The starting design is a 93-residue minibinder set against bacterial 4-oxalocrotonate tautomerase.

Target: MIVYKCLVNGRIAEPARERVREGLQRINAARFGVPPESLSVEFTEVAPGLWFTAGEPSQASMVLGSVPAGTDQPSRIALMDEVARMFSEITGAPYHDVMVVAADRSGA

Starting design: SDLESLLAVLDELIEFVEDEDDKELLKEIKEKAENGDLTPEDIKKMPPRIEREAKDGVKYLGIEFDDDDGDLIFGFYKDGDIDDYQELIFNLS

The predicted pose of the binder on its target:
Amino acid sequence: MIVYKCLVNGRIAEPARERVREGLQRINAARFGVPPESLSVEFTEVAPGLWFTAGEPSQASMVLGSVPAGTDQPSRIALMDEVARMFSEITGAPYHDVMVVAADRSGA
Amino acid sequence: SDLESLLAVLDELIEFVEDEDDKELLKEIKEKAENGDLTPEDIKKMPPRIEREAKDGVKYLGIEFDDDDGDLIFGFYKDGDIDDYQELIFNLS
């Protein structure tokens, strides 16, 4: 199972959550052939006053994601970039403030 | 509160990491934060494994405790670049 945990700066309303989930499903299906039902996406809202970029308050958010074990580094970077751009477009967070982690998942 | 937000983030990290030793360290950190017993030594045991998968390929997830201010800091840092970072900061004092 491919896991995504979105730690969102402030709030994320249900329509935006659905668009992010659909975007993650599309990206993972295209890149890894992962069926949508094999994708777990969760959202946690984290207070806006806790986020900083280079020492200054920011609109940073964090997407803790995963890739199939053994995914090469160029494919991992391309996935992380596409996820960050999709998340930025949907939520309005600046692209440079979206942090994406893509950890290897062993087994399924 | 900052503590509530910290516990929520720790719960997500505990569930997210696969390494059982990392999970146990995060659980210990969570318990000590809840009890007011957290120390910088507790944080120094965390390996920086997750950071290698960040979108820029060189950032890492670091966890630091600033004992002077009572701040627990979760940082994403570019390897070797101290000026390119993002942080979550929780005041526990």
């Amino acid at each position: 199972m491919i896991v995504y945990k979105c730690l969102v700066n402030g709030r994320i309303a249900e329509p935006a959550r659905e668009r992010v989930r659909e975007g993650l499903q599309r990206i993972n299906a295209a890149r890894f052939g992962v069926p949508p039902e094999s994708l777990s996406v969760e959202f946690t809202e984290v207070a806006p006053g806790l986020w900083f970029t280079a020492g200054e308050p920011s609109q940073a958010s964090m997407v803790l994601g995963s890739v199939p074990a053994g995914t090469d580094q160029p494919s991992r970077i391309a996935l992380m970039d596409e996820v960050a751009r999709m998340f930025s477009e949907i939520t309005g967070a600046p692209y440079h403030d979206v942090m994406v982690v893509a950890a290897d998942r062993s087994g399924a | 509160s900052d503590l509530e937000s910290l516990l929520a983030v720790l719960d997500e990290l505990i569930e997210f990491v696969e390494d059982e030793d990392d999970k146990e360290l995060l659980k210990e950190i969570k318990e000590k934060a809840e009890n007011g017993d957290l120390t910088p030594e507790d944080i120094k045991k965390m390996p920086p494994r997750i950071e290698r998968e960040a979108k820029d390929g060189v950032k890492y997830l670091g966890i630091e405790f600033d004992d002077d201010d009572g701040d627990l800091i979760f940082g994403f840092y570019k390897d070797g670049d101290i000026d390119d970072y993002q942080e979550l900061i929780f005041n526990l004092s």

The binder's first helix lies across target strands, reaching target Lys5, Leu7 and Leu64. Its fourth strand forms backbone hydrogen bonds with target Leu50, Phe52 and Ala54. All structures and binding effects here are predicted by computer, not measured. Each step alters the parent sequence, the best design so far. Substituted residues are always the binder's.

## Step 1

Q: Helix residue Leu13 grazes target Leu64, loop residue Glu18 hydrogen-bonds to target Ser106, and fourth-strand Tyr85 lies against target Ala54. Is binding impaired by L13E, E18A and Y85A?

A: Yes, severely, as predicted. No reliable pose emerges. Charge near a hydrophobic patch or the trimmed side chains could be responsible.

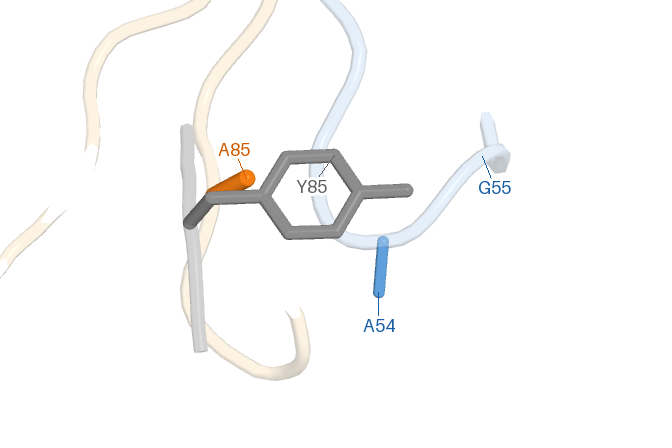
Y85A with target Ala54 and Gly55; close-ups show old side chains in gray, new ones in orange and target residues in blue. These views use one predicted model apiece and draw its polar contacts as dashes; only those that persist from model to model count as bonds in the text.

## Step 2

Q: First-strand Ile50 has no lasting target contact, while Tyr85 meets target Ala54. Do I50A and Y85K disrupt association?

A: Yes, predicted association is badly disrupted. The binder again lacks a dependable pose. Losing the ring may matter, or shrinking Ile50 may loosen the fold.

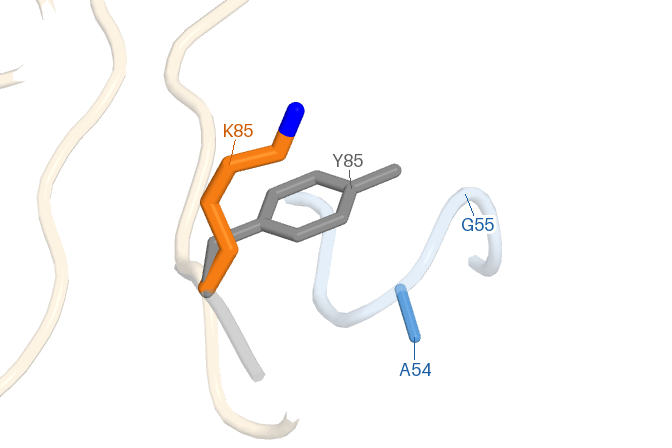
Y85K with target Ala54 and Gly55.

## Step 3

Q: Helix residue Phe16 covers target Leu64, Gly65, Val101 and Ala103, and Glu18 bonds to target Ser106. Is this binder improved by F16M and E18R?

A: It appears not; predicted binding worsens sharply. The pose is uncertain, but flexible methionine may fill that patch less well than a flat ring.

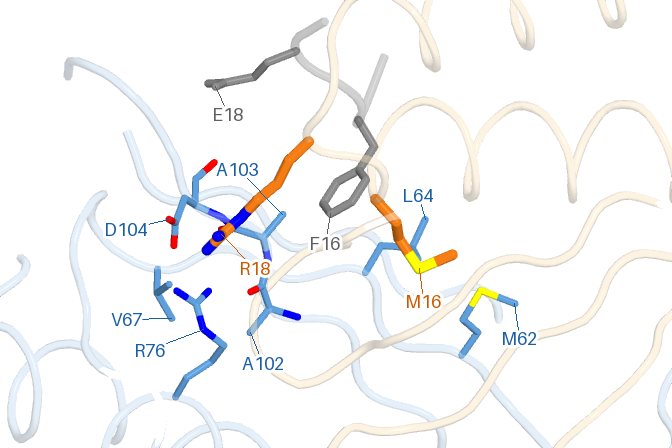
F16M and E18R, overlaid on the parent's pose, near target Leu64, Arg76 and Ala103.

## Step 4

Q: First-strand Arg52 makes no regular contact, and fourth-strand Gln86 touches target Thr53, Ala60 and Met99. Is the R52L, Q86H variant worth pursuing?

A: Yes, it is predicted to bind better, and both substitutions carry forward. Leu52 meets target Val101. His86 keeps glutamine's partners, adds target Trp51 and Asp97, and hydrogen-bonds to target Thr53. A polar ring plausibly suits this mixed site.

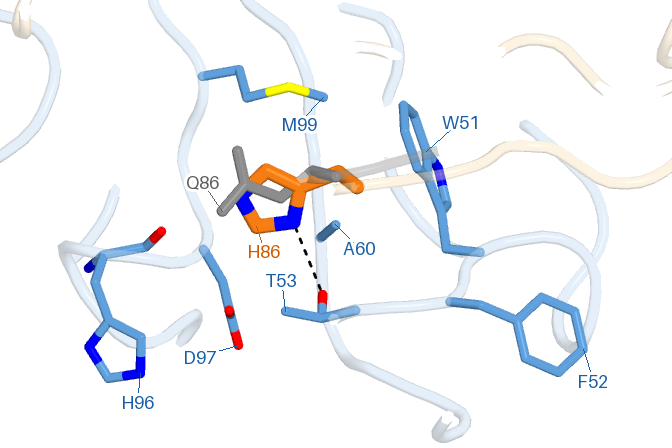
Q86H with target Trp51, Thr53, Ala60, Asp97 and Met99.

## Step 5

Q: Helix residue Ser5 hydrogen-bonds to target Ala47's backbone; loop residues Lys55 and Asp67 lack steady partners. Is binding impaired by S5D, K55N and D67E?

A: Not at all; predicted binding is enhanced, and all three are kept. Asp5 retains the bond and adds target Val46 and Leu50. Asn55 bonds to target Gln73 and touches target Arg76, which may have repelled lysine. Glu67 stays clear.

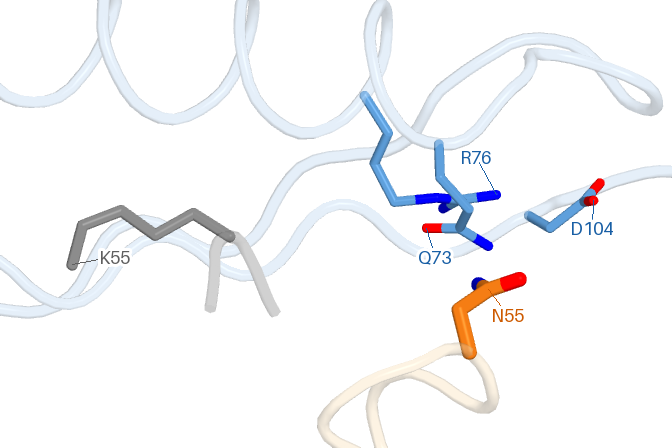
K55N, with the old binder overlaid on the new pose, near target Gln73, Arg76 and Asp104.

## Step 6

Q: Loop residue Asp56 brushes target Gln73, third-strand Phe76 rests on target Met62 and Met99, and Tyr85 on target Ala54. Do D56L, F76D and Y85R disrupt association?

A: Yes, association is predicted to suffer. The pose shifts, and Leu56 reaches target Gln73 and Asp104. Arg85 offers only a backbone bond, and Asp76 loses target Met62; a carboxylate probably suits methionines poorly.

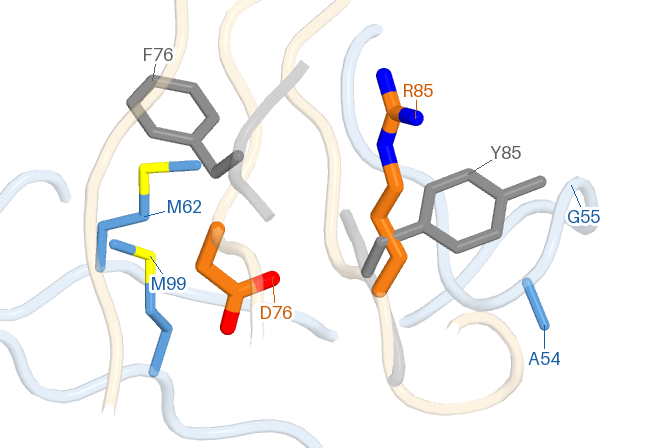
Y85R and F76D with target Ala54, Gly55, Met62 and Met99.

## Step 7

Q: Helix residue Glu15 forms a salt bridge with target Lys5, and first-strand Glu53 bonds to target Ala102's backbone. Is this binder improved by E15Y and E53I?

A: It appears not; computed binding worsens. Tyr15 touches target Val3, while Ile53 meets target Arg76 and pairs backbones with target Ala102. Removing acids near basic target residues may be the cost.

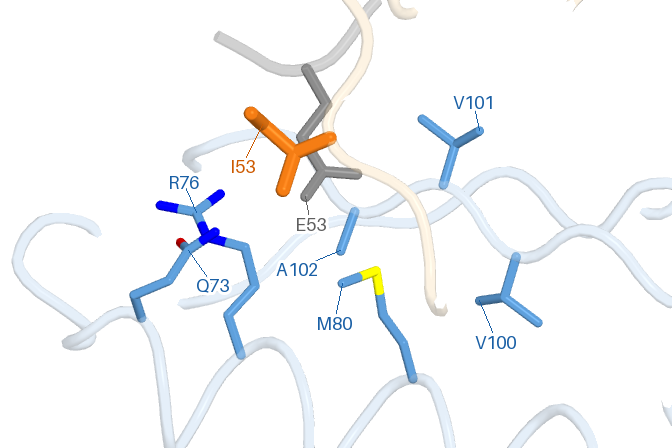
E53I with target Gln73, Arg76 and Ala102.

## Step 8

Q: Phe16 spans target Leu64, Gly65, Val101, Ala103 and Arg105. Asp56 skims target Gln73, and second-strand Lys59 contacts target Val100 and Val101. Is the F16H, D56S, K59M variant worth pursuing?

A: No, it is expected to bind worse. His16 keeps only target Leu64, suggesting a smaller, polar ring covers too little. Ser56 changes little, and Met59 trades lysine's contacts for target Met99.

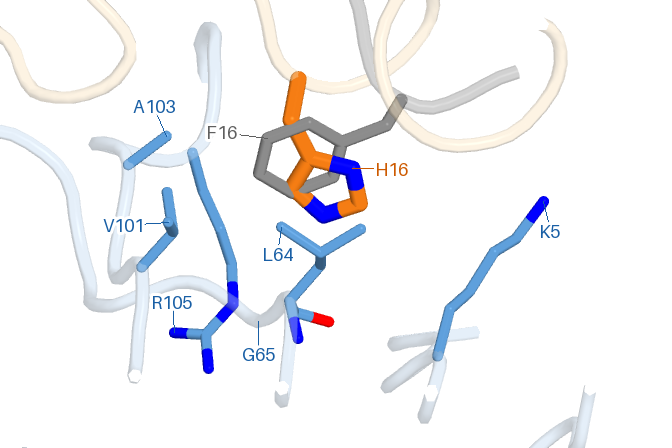
F16H with target Leu64, Gly65, Val101 and Ala103.

## Step 9

Q: Second-helix Leu25 has no steady partner; Lys59 touches target Val101 and bonds to target Val100's backbone. Is binding impaired by L25A and K59R?

A: Not at all; modelled binding is enhanced, and both join the parent sequence. Arg59 lies across target Met99 and Val101, perhaps helped by its length. Ala25 makes no contact but could contribute indirectly.

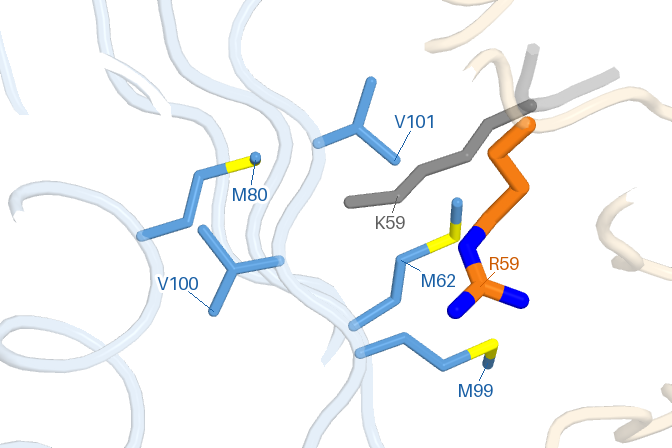
K59R with target Met99, Val100 and Val101.

## Step 10

Q: Leu52 lightly meets target Met62, Val101 and Ala103, Arg59 contacts target Met99 and Val101, and His86 bonds to target Thr53. Do L52Q, R59Y and H86Q disrupt association?

A: Yes, greatly, by prediction. Gln52 only grazes target Ala103, Tyr59 loses contact, and Gln86 gives up target Thr53. These losses probably add up.

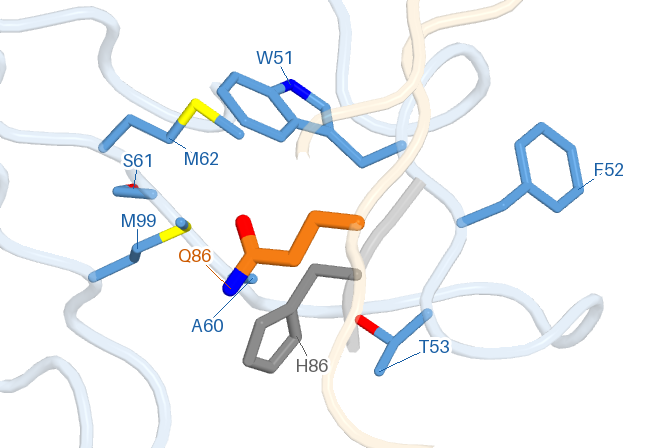
H86Q with target Thr53, Ala60 and Met99.

## Step 11

Q: Helix residues Asp2 and Ala8 graze target Leu50 and Thr44, respectively; fourth-strand Glu87 pairs backbones with target Phe52. Is this binder improved by D2W, A8E and E87I?

A: It appears not; predicted binding falls steeply. Glu8 bonds to target Thr44 and Ile87 adds packing against target Phe52, but Trp2 finds no partner and the helix loses target Val46, perhaps seating less well.

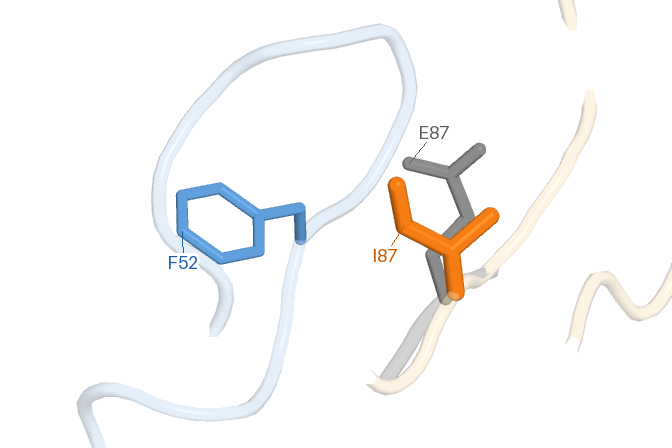
E87I with target Phe52.

## Step 12

Q: Asp5 bonds to target Ala47, Asn55 to target Asp104, and His86 to target Thr53. Is the D5V, N55Q, H86R variant worth pursuing?

A: No, it is predicted to bind far worse. The pose moves, and all three bonds disappear. Gln55 bonds to target Val98 and Val100 instead. Arg86 reaches the backbone of target His96 and Asp97, perhaps too long for histidine's niche.

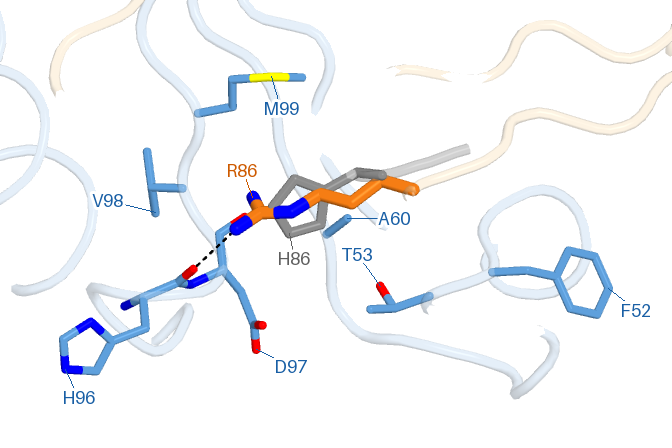
H86R with target Thr53, His96 and Asp97.

## Step 13

Q: Glu18 now forms a salt bridge with target Arg105, and loop residue Ala54 brushes target Arg76. Is binding impaired by E18K and A54K?

A: Yes, the prediction is weaker binding. Lys18 loses contact. Lys54 forms a salt bridge with target Asp104 but lies against target Arg76, where repulsion may offset that gain.

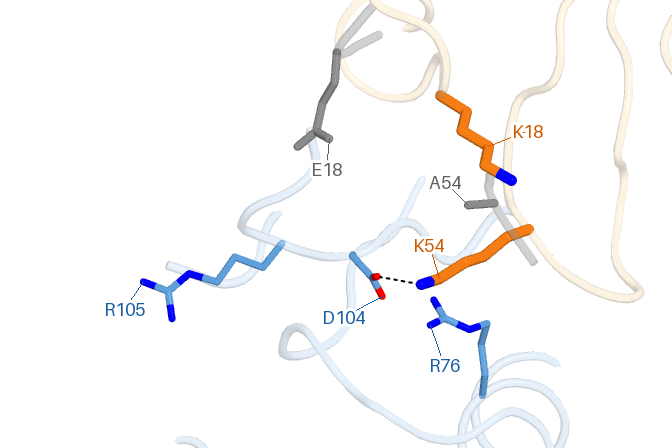
A54K and E18K with target Arg76, Asp104 and Arg105.

## Step 14

Q: Glu18 pairs with target Arg105, while Glu53 touches target Val101 and bonds to target Ala102. Do E18R and E53A disrupt association?

A: Yes, modelled association weakens. Arg18 trades the salt bridge for a bond to target Asp104's backbone, and Ala53 makes only glancing contacts. Acids again seem preferable here.

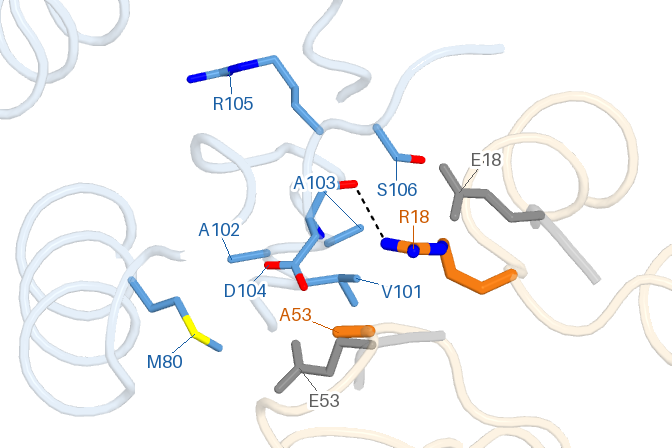
E53A and E18R with target Val101, Ala102, Asp104 and Arg105.

## Step 15

Q: Helix residue Glu12 contacts target Lys5, Leu7 and Thr44, near target Glu42's like charge. Phe16 covers the patch around target Leu64, and loop residue Asp84 is unengaged. Is this binder improved by E12L, F16Q and D84S?

A: It appears not; expected binding worsens greatly. The pose shifts and both salt bridges to target Lys5 vanish. Leu12 adds target Leu64, and Ser84 stays unengaged. Gln16 bonds to the backbone of target Gly65 and Ala103, perhaps a poor exchange for aromatic packing.

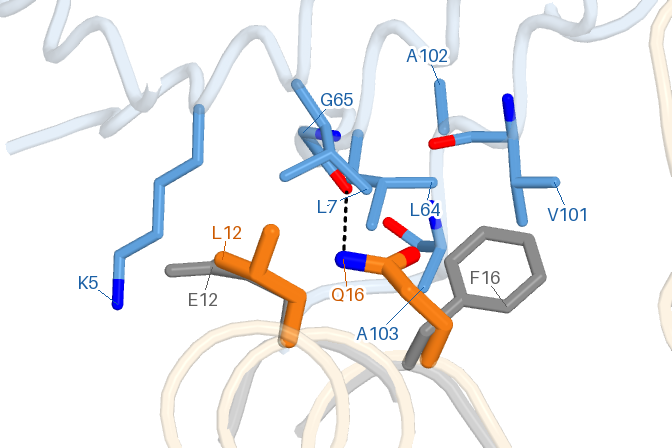
F16Q and E12L, with the old binder overlaid on the new pose, near target Lys5, Leu7 and Leu64.

## Step 16

Q: Glu12 forms a salt bridge with target Lys5, Ala54 skims target Arg76, and loop residue Gly80 has no steady contact. Is the E12T, A54T, G80D variant worth pursuing?

A: Yes, it is computed to bind better and becomes the parent sequence. Thr12 sits against target Lys5, Leu7 and Leu64, so that salt bridge is dispensable; escaping repulsion from target Glu42 may help. Thr54 grazes target Met80, Val100 and Val101, and Asp80 stays clear.

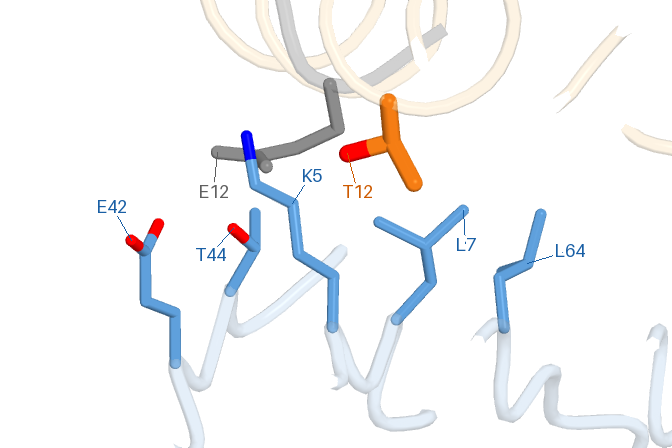
E12T with target Lys5, Leu7, Glu42, Thr44 and Leu64.

## Step 17

Q: Arg59 now only brushes target Met99; fourth-strand Ile89 bonds to target Leu50's backbone and touches target Phe52. Is binding impaired by R59Y and I89V?

A: Yes, heavily, in the prediction. Val89 keeps both contacts. Tyr59 meets target Met99 while binder Phe76 loses it, hinting at crowding, though the contacts hardly explain so large a drop.

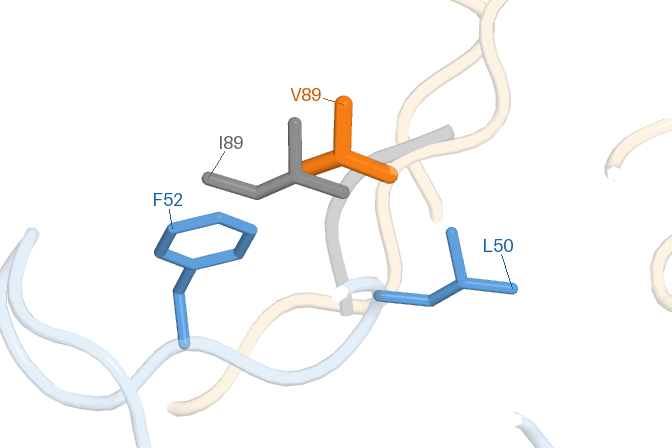
I89V with target Leu50 and Phe52.

## Step 18

Q: Glu87 pairs backbones with target Phe52, and fourth-strand Phe90 rests on target Leu50. Do E87K and F90Y disrupt association?

A: Yes, predicted association is strongly disrupted. Both contacts survive, yet binder Asp5 loses target Val46, Ala47 and Leu50. The cause is unclear.

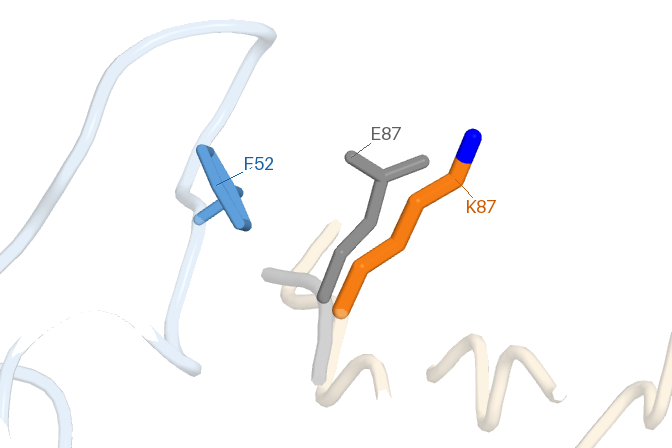
E87K with target Phe52.

## Step 19

Q: Asp2 grazes target Leu50, Leu13 skims target Leu64, and Tyr85 engages target Ala54 and Gly55. Is this binder improved by D2Q, L13Y and Y85R?

A: It appears not; modelled binding is much worse. Gln2 settles against target Leu50, and Tyr13 against target Met62 and Leu64. Arg85 keeps only its backbone bond, and binder Glu53 loses a salt bridge to target Arg76. The missing ring is again a suspect.

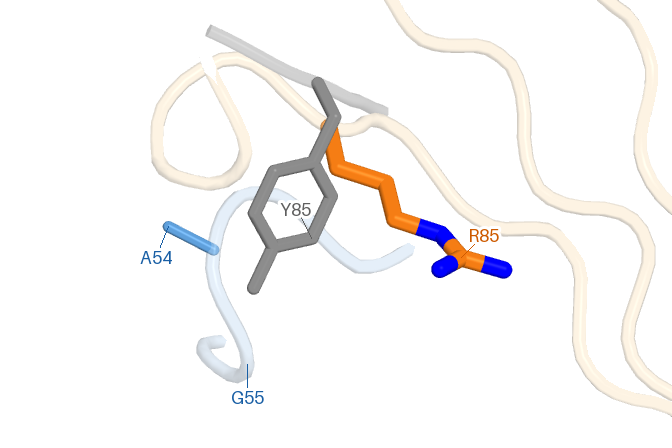
Y85R with target Ala54 and Gly55.

## The resulting design

The best design comes from step 16. It carries S5D, E12T, L25A, R52L, A54T, K55N, K59R, D67E, G80D and Q86H, has a confidently modelled interface, and is predicted to bind far better than the start.

Final design: SDLEDLLAVLDTLIEFVEDEDDKEALKEIKEKAENGDLTPEDIKKMPPRIELETNDGVRYLGIEFDEDDGDLIFGFYKDDDIDDYHELIFNLS

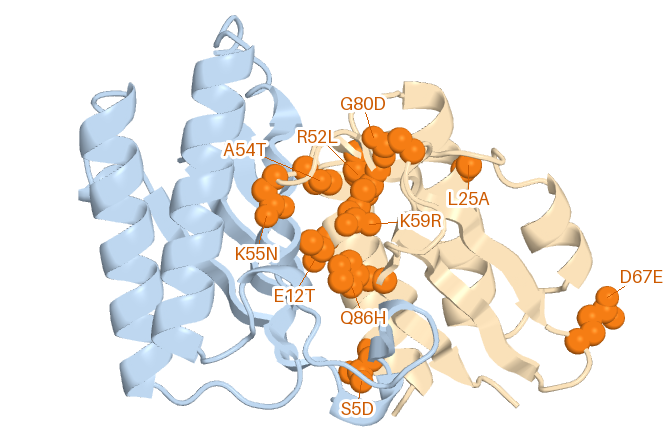
The whole final complex, with the target pale blue, the binder pale orange and side chains differing from the start as orange spheres.

Because substitutions always came in groups, individual preferences are inferences. The predictions favor a binder strand paired with target Leu50, Phe52 and Ala54, carrying aromatic Tyr85, the polar ring of His86, acidic Glu87 and hydrophobic Leu88, Ile89 and Phe90. On the binder's helix, they favor Asp5 bonding to target Ala47, compact, neutral Thr12, acidic Glu15 facing target Lys5, and Phe16 over target Leu64 and Gly65.

Around target Met62 and Met99 to Val101, they favor the binder's hydrophobic Leu52 and Phe76, with long-chained Arg59 nearby. Binder Glu53 complements target Arg76, and Asn55 bonds to the backbone of target Val98 and Val100. The predictions argue against losing the binder's rings at 16, 76, 85 or 86, placing tyrosine at 59, or putting positive charge at 18 or 54.